Designing a minibinder for a co-chaperone DjlA N-terminal domain-containing protein

The target is a co-chaperone DjlA N-terminal domain-containing protein from Bacillota.

Target sequence: MMYEQDYIMRIIANLVQFLARIVFGKDTATYELSRDEEHKESDELHKALVVLLSEGEINEAENLLFDKFNPKDNRHMMVAVDFYHRLNNLDDGVLQENDFSREEIEEGLRDIASKAGIVILNRHGVT

Starting binder: DYEKAVKKIEKMNRTERKIYLAILFNIYNTLADAWNDSGGDPKIDKALKYIEKLILRINRLLQ

A model of the two together, with the target as the first chain:
């Protein structure tokens, strides 16, 4: 229903904001390229994800994120937060055409946060 | 205020902590919506930071 989809989009946006705030102290979910050798790996992951999303390869992009994610690297968390923020900005039709859903965005955020030791519970989290 | 809330959380069992965590995320959602609608009201920001601290504390106790 349209009201349910608006609600879940806001929940996702608020989770993105929550993670950006507690990990980086930022109010925005934007990953910024460092352009130095120390952060080359996170920069390259971000670039690869953006390319895959531009090609409509949502599931492949999420698989790459989970494959490369280093939970000990806070910049990888910002890459992930930026990624799910971009997914949440996609129209429902684009998500559906790629066999993806808003519920999967929320689940993916919860899973990536869990890998970094952060338990996130939604309105259905008591199970 | 924070220390009182922490003392209550420390007395909870694991199930109670999960319930409170879910409640805190619900409160966070409401405050975050209000914060964005207000263009970043610092009083709401302060409340968000308080809730964030509680969420993080419960998280450590759930580990």
């Amino acid at each position: 229903m349209m009201y349910e989809q608006d609600y879940i989009m806001r929940i996702i946006a608020n989770l993105v904001q929550f993670l950006a705030r507690i990990v980086f102290g930022k109010d925005t979910a934007t990953y910024e390229l460092s352009r130095d050798e120390e952060h080359k790996e996170s920069d390259e992951l971000h670039k690869a994800l953006v390319v895959l999303l531009s090609e409509g390869e949502i599931n492949e992009a999420e698989n790459l994120l989970f494959d490369k994610f280093n939970p000990k690297d806070n910049r990888h968390m910002m890459v992930a937060v930026d990624f799910y923020h971009r997914l949440n900005n996609l129209d429902d039709g684009v998500l559906q055409e790629n066999d993806f859903s808003r519920e999967e965005i929320e689940e993916g955020l919860r899973d990536i946060a869990s890998k970094a030791g952060i338990v996130i519970l939604n309105r259905h989290g008591v199970t | 205020d924070y220390e009182k809330a922490v003392k209550k959380i420390e007395k909870m069992n694991r199930t109670e902590r999960k319930i409170y965590l879910a409640i805190l995320f619900n409160i966070y959602n409401t405050l975050a919506d209000a914060w964005n609608d207000s263009g970043g009201d610092p009083k709401i920001d302060k409340a968000l930071k308080y809730i964030e601290k509680l969420i993080l504390r419960i998280n450590r106790l759930l580990q």

Every structure and binding effect described here comes from computation rather than experiment.

Problem: If you tried Leu21Phe/Ala22Tyr in the binder, what would you anticipate for binding?

Solution: A large predicted decline. In the binder's second helix, Phe21 trades leucine's contact with target Val119 for Ile120, while Tyr22 leaves target Leu121 for Asn122, Arg123 and Val126. Farther along, binder Asn29 loses its side-chain hydrogen bond to target Asn14, suggesting that the bulky rings shift the helix.

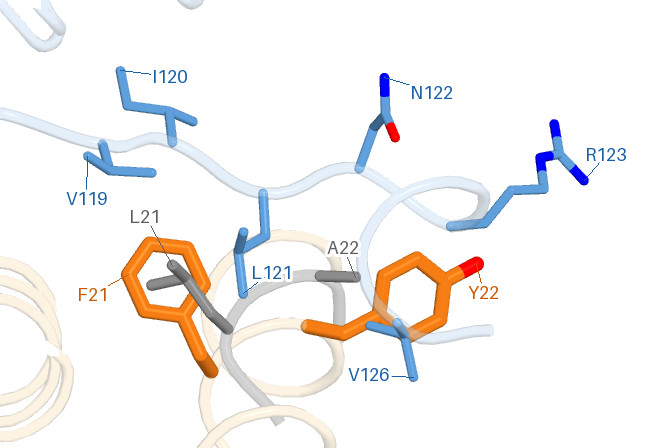
Leu21Phe/Ala22Tyr near target Val119 to Arg123 and Val126, with old side chains gray, new ones orange and target residues blue. In every panel, a dashed line is a polar contact in that particular model; the text counts only contacts that most of the models share.

Problem: Is the Leu21Ser/Lys49Asp variant expected to keep, gain or lose binding?

Solution: It is likely to lose a great deal. Leu21 rests against target Val119 and Leu121, a hydrophobic patch that small, polar serine does not hold. Asp49, in the third helix, gains a salt bridge to target Arg21, apparently too little to compensate.

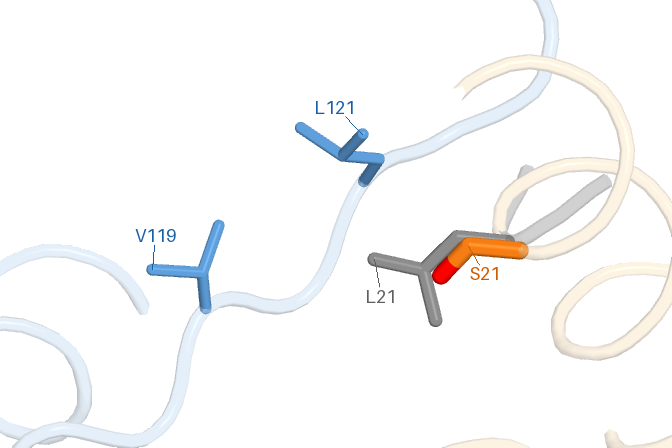
Leu21Ser with target Val119 and Leu121.

Problem: If the Asn29Gly/Trp35Tyr variant were made, would it lose grip on the target?

Solution: No, its predicted grip tightens greatly, and it becomes the current lead. In the second helix, Gly29 gives up asparagine's hydrogen bonds to target Asn14 and its contact with Ile11. Tyr35 loses tryptophan's contact with target Gln17 but adds a hydrogen bond to the loop residue Asp27. That bond may help, as may a less crowded fit at position 29, but the effects cannot be separated.

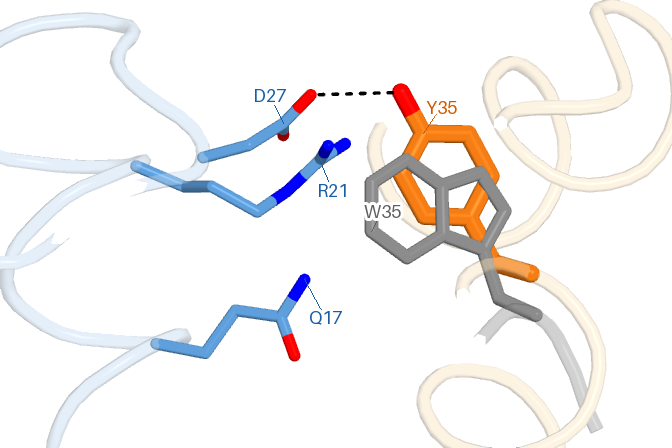
Trp35Tyr with target Gln17, Arg21 and Asp27.

Problem: Does Ala32Glu/Leu56Gln make the modelled association less stable?

Solution: Yes, it is less stable than with the current lead. Glu32 reaches farther than alanine, meeting target Asn14 and hydrogen bonding to the Phe18 backbone. In the third helix, however, Gln56 only grazes target Ile22, which leucine covered, and binder Glu52 loses touch with target Phe18. The lost hydrophobic contact may outweigh the new bond.

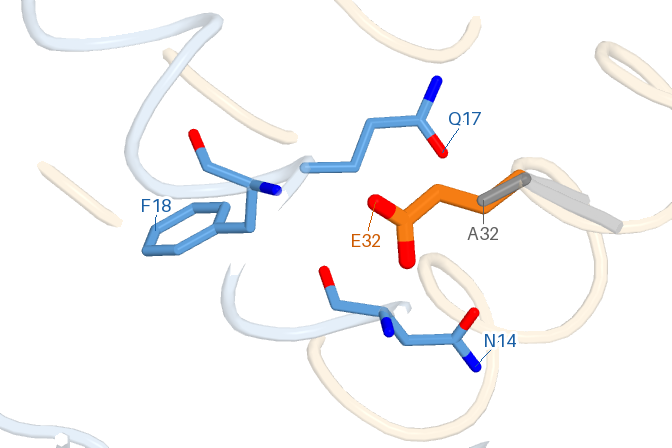
Ala32Glu with target Asn14, Gln17 and Phe18.

Problem: Is Phe25Met/Lys49Trp tolerated without loss of affinity?

Solution: No, predicted affinity falls. The binder's Phe25 ring spans target Leu15, Phe18 and Ile120, whereas slender methionine keeps only Ile120 and probably underfills the site. Trp49, like the lysine before it, merely brushes target Arg21.

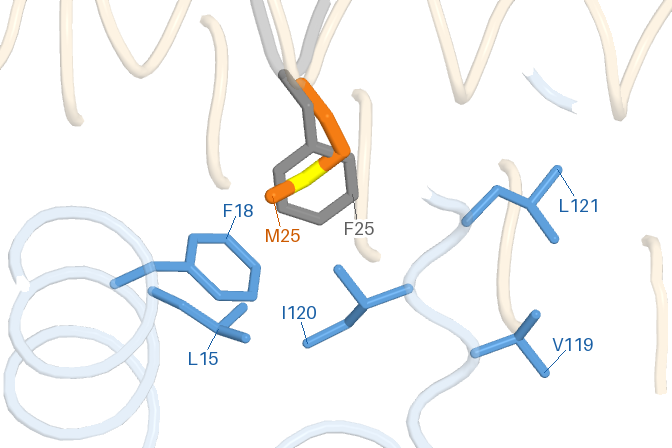
Phe25Met with target Leu15, Phe18 and Val119 to Leu121.

Problem: Would you expect Gly29Asn/Asn59Glu to loosen this binder's hold?

Solution: Yes, the predicted hold loosens sharply, and no reliable bound arrangement emerges. In the current lead, Asn59 of the third helix lies against target Ile118 and Val119 and hydrogen bonds to the Val119 backbone. Glutamate lacks asparagine's amide donor and brings charge to a hydrophobic loop, though restoring Asn29 may also cost something.

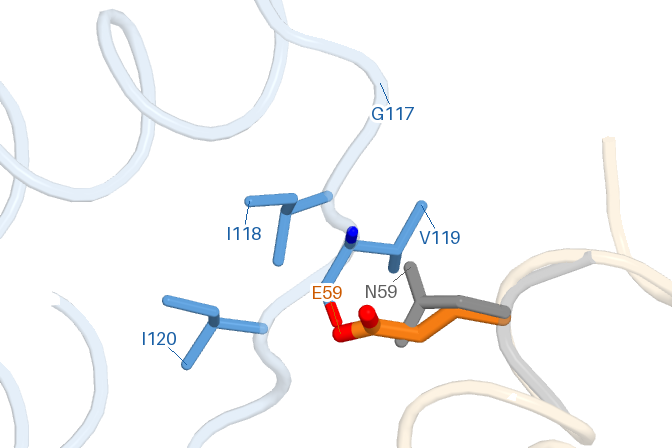
Asn59Glu, overlaid on the earlier design's pose, with target Gly117 to Ile120.

Problem: What would you anticipate for binding with Asn26Trp/Gln63Tyr?

Solution: A large predicted decline. Trp26 skims target Tyr7 from a previously unengaged position. At the binder's tail, Tyr63 exchanges a faint contact with target Gly117 for one with Val119, while binder Asn59 loses target Ile118. These modest changes do not explain so large a drop.

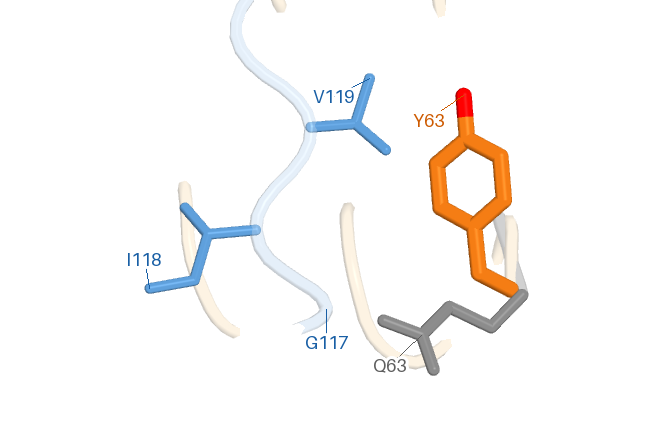
Gln63Tyr with target Gly117, Ile118 and Val119.

Problem: Is Ala22Ile/Asn26Asp expected to keep, gain or lose binding?

Solution: It is likely to gain, and it becomes the current lead. Ala22 had no lasting contact in the previous lead, but isoleucine reaches target Leu121, Asn122 and Arg123. It plausibly fills the gap without the bulk of the tyrosine tried earlier. Position 26 stays clear of the target, although an indirect contribution from aspartate is possible.

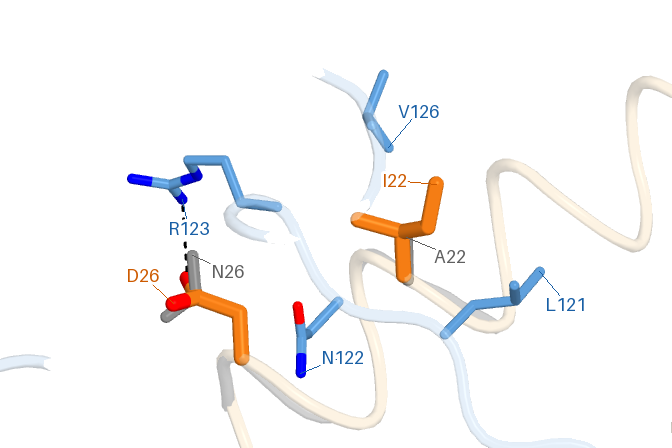
Ala22Ile/Asn26Asp with target Leu121, Asn122, Arg123 and Val126.

Problem: Would the Tyr28Glu/Glu52Asn variant lose grip on the target?

Solution: Yes, its predicted grip loosens drastically, leaving its placement uncertain. In the current lead, Tyr28 leans on target Phe18 and hydrogen bonds to Arg21. Glu52 lies along target Phe18, Arg21 and Ile22 and forms a salt bridge with the arginine. Removing both the ring and this charge probably undermines the center of the interface.

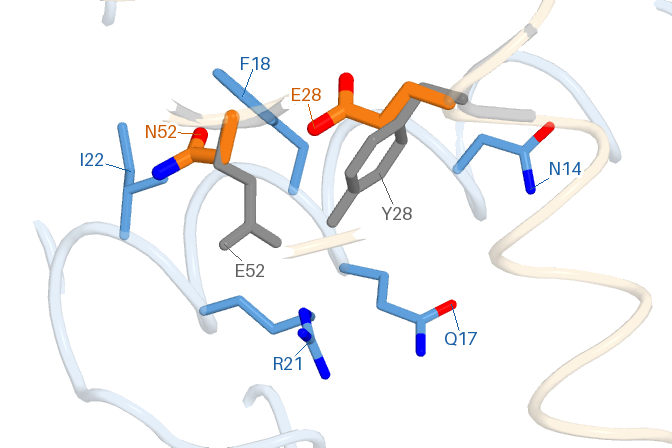
Tyr28Glu/Glu52Asn, overlaid on the earlier design's pose, with target Asn14, Gln17, Phe18, Arg21 and Ile22.

Problem: Does Asp33Glu/Asn59Leu make the modelled association less stable?

Solution: Yes, much less stable. In the second helix, the longer Glu33 keeps the salt bridge to target Arg10 but loses aspartate's snug fit there and its hydrogen bond to Asn14. Leu59 still meets target Ile118 and Val119 but cannot bond to the backbone, and binder Leu21 slips off Val119. Precise polar geometry seems to matter at one or both positions.

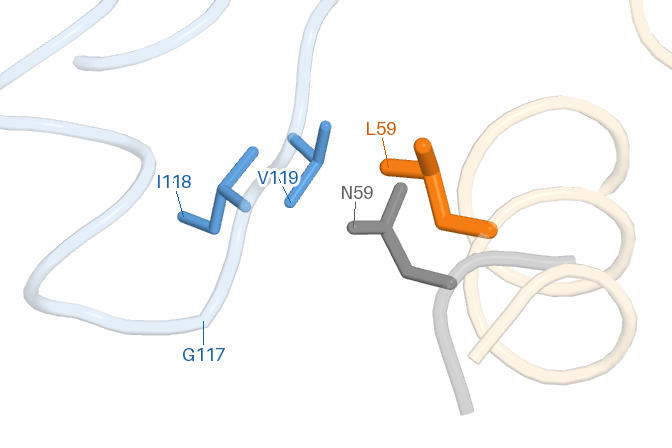
Asn59Leu with target Gly117, Ile118 and Val119.

Problem: Is Tyr35Trp/Ile55Leu tolerated without loss of affinity?

Solution: No, predicted affinity drops. Trp35 regains contact with target Gln17 but gives up the hydrogen bond to Asp27. In the third helix, Leu55 touches target Phe18 as isoleucine did. The missing bond is the likelier cause, though leucine's different shape may contribute.

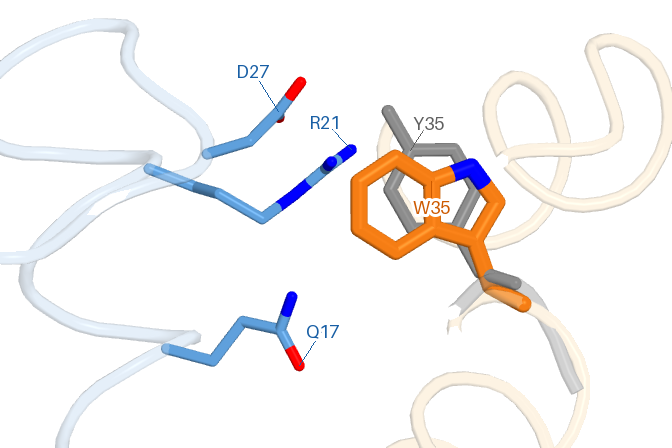
Tyr35Trp with target Gln17, Arg21 and Asp27.

Problem: Would you expect Tyr28Trp/Lys46Ala to loosen the hold?

Solution: No, the predicted hold is about the same, and the current lead stays. Trp28 keeps target Phe18 and adds Asn14 and Gln17, perhaps offsetting the lost hydrogen bond to Arg21. Neither lysine nor alanine at position 46 engages the target.

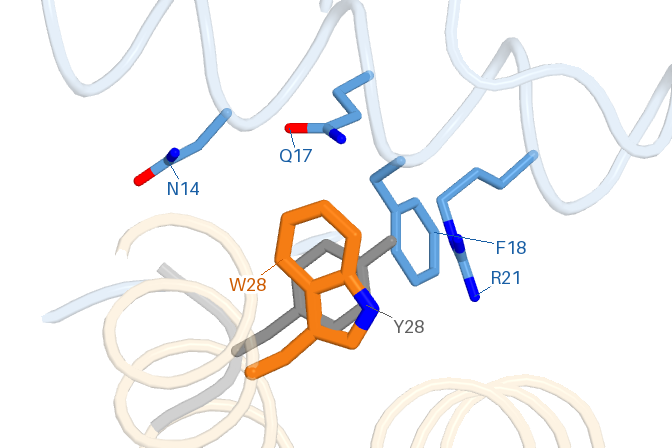
Tyr28Trp with target Asn14, Gln17, Phe18 and Arg21.

Problem: If you tried Tyr28Glu/Lys49Trp, what would you anticipate for binding?

Solution: A large predicted decline, with no dependable model of the complex. Position 49 only skirts target Arg21 in the current lead. Both Glu28 variants fare this badly while Trp28 is tolerated, suggesting that target Phe18 needs a ring beside it, although Glu28 is never tested alone.

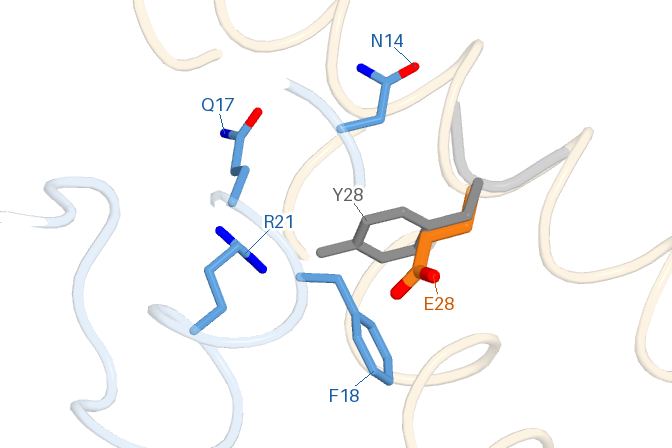
Tyr28Glu, overlaid on the earlier design's pose, with target Asn14, Gln17, Phe18 and Arg21.

Problem: Is Asp26Lys/Tyr35Phe expected to keep, gain or lose binding?

Solution: It is likely to lose binding. Phe35 still sits against target Asp27 but has no hydroxyl to bond with it. Position 26 remains out of contact, so the hydroxyl is the simpler explanation, though the charge reversal could matter too.

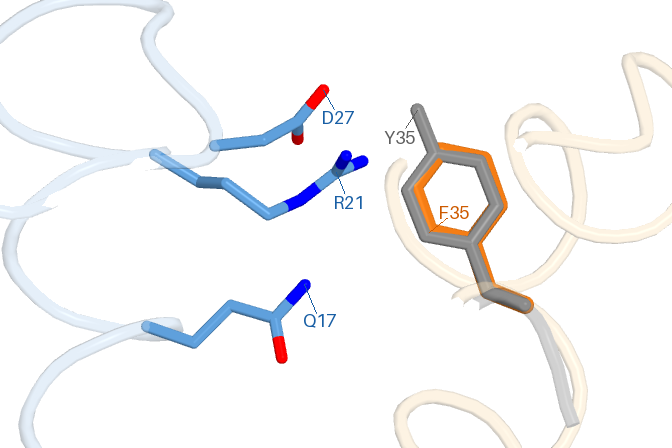
Tyr35Phe with target Gln17, Arg21 and Asp27.

Problem: Would the Tyr35Lys/Leu56Gln variant lose grip on the target?

Solution: Yes, its predicted grip loosens greatly. Lys35 forms a salt bridge with target Asp27, but it gives up the ring and places a positive charge near target Arg21, where repulsion may cancel the benefit. Gln56 stays against target Ile22 this time, though as a more polar partner than leucine.

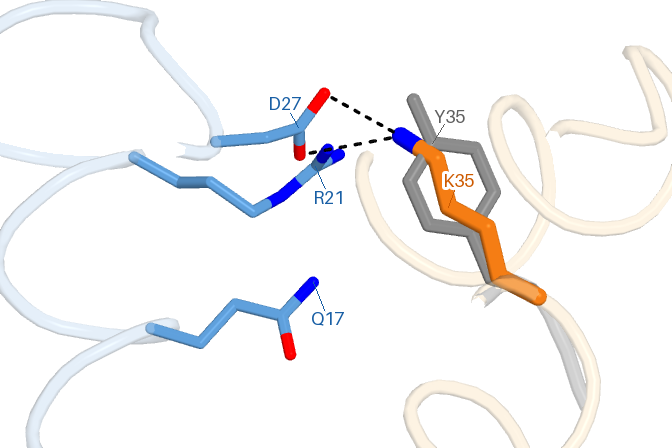
Tyr35Lys with target Gln17, Arg21 and Asp27.

Problem: Does Ile23Glu/Gly29Thr make the modelled association less stable?

Solution: No, stability is about the same, and the current lead stays. Glu23, previously an unengaged isoleucine in the second helix, just reaches target Arg123. Thr29 fits against target Asn14, which glycine hardly met, so glycine does not appear essential.

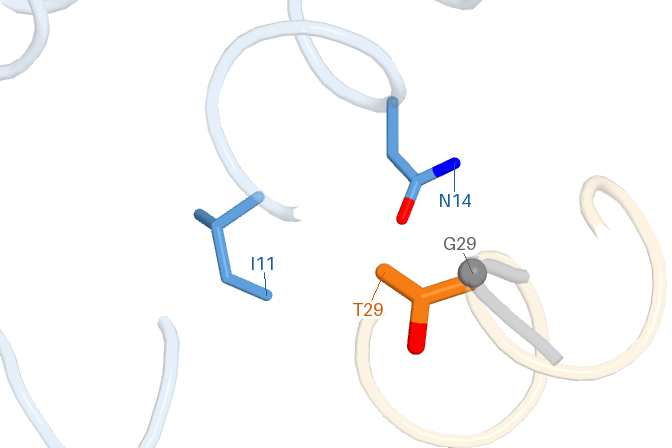
Gly29Thr with target Ile11 and Asn14.

The best design overall carries Ala22Ile/Asn26Asp/Asn29Gly/Trp35Tyr. It has a confidently modelled interface and is predicted to bind far better than the starting binder.

Final binder: DYEKAVKKIEKMNRTERKIYLIILFDIYGTLADAYNDSGGDPKIDKALKYIEKLILRINRLLQ

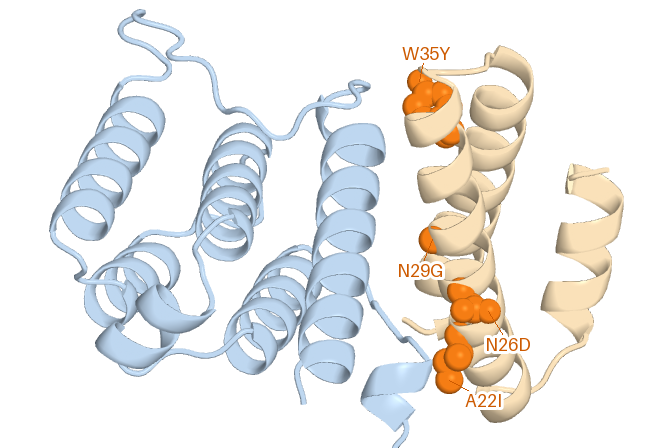
The final complex, with the target pale blue, the binder pale orange and side chains that differ from the start as orange spheres.

So what does this target want? Since substitutions come in pairs, individual preferences are inferences. The predictions favor hydrophobic cover for target Leu15, Phe18 and Ile22, supplied by binder Phe25, tyrosine or tryptophan at 28, Ile55 and Leu56. Along the target's Ile118 to Arg123 stretch, they favor medium-sized aliphatic side chains at binder positions 21 and 22, plus Asn59 to bond with the backbone.

Among polar contacts, they favor binder Asp33 for target Arg10 and Asn14, Tyr35 for target Asp27, and Glu52 for target Arg21, with a small residue at binder position 29. The unvaried binder residues Asn36, facing target Gln17, and Asp45 and Leu48, facing target Arg21, complete this region.

The predictions discourage paired rings at binder positions 21 and 22, polar replacements for Leu21 or Leu56, glutamate at 28, lysine at 35, and losing the hydrogen bonds made by Asp33, Tyr35 or Asn59.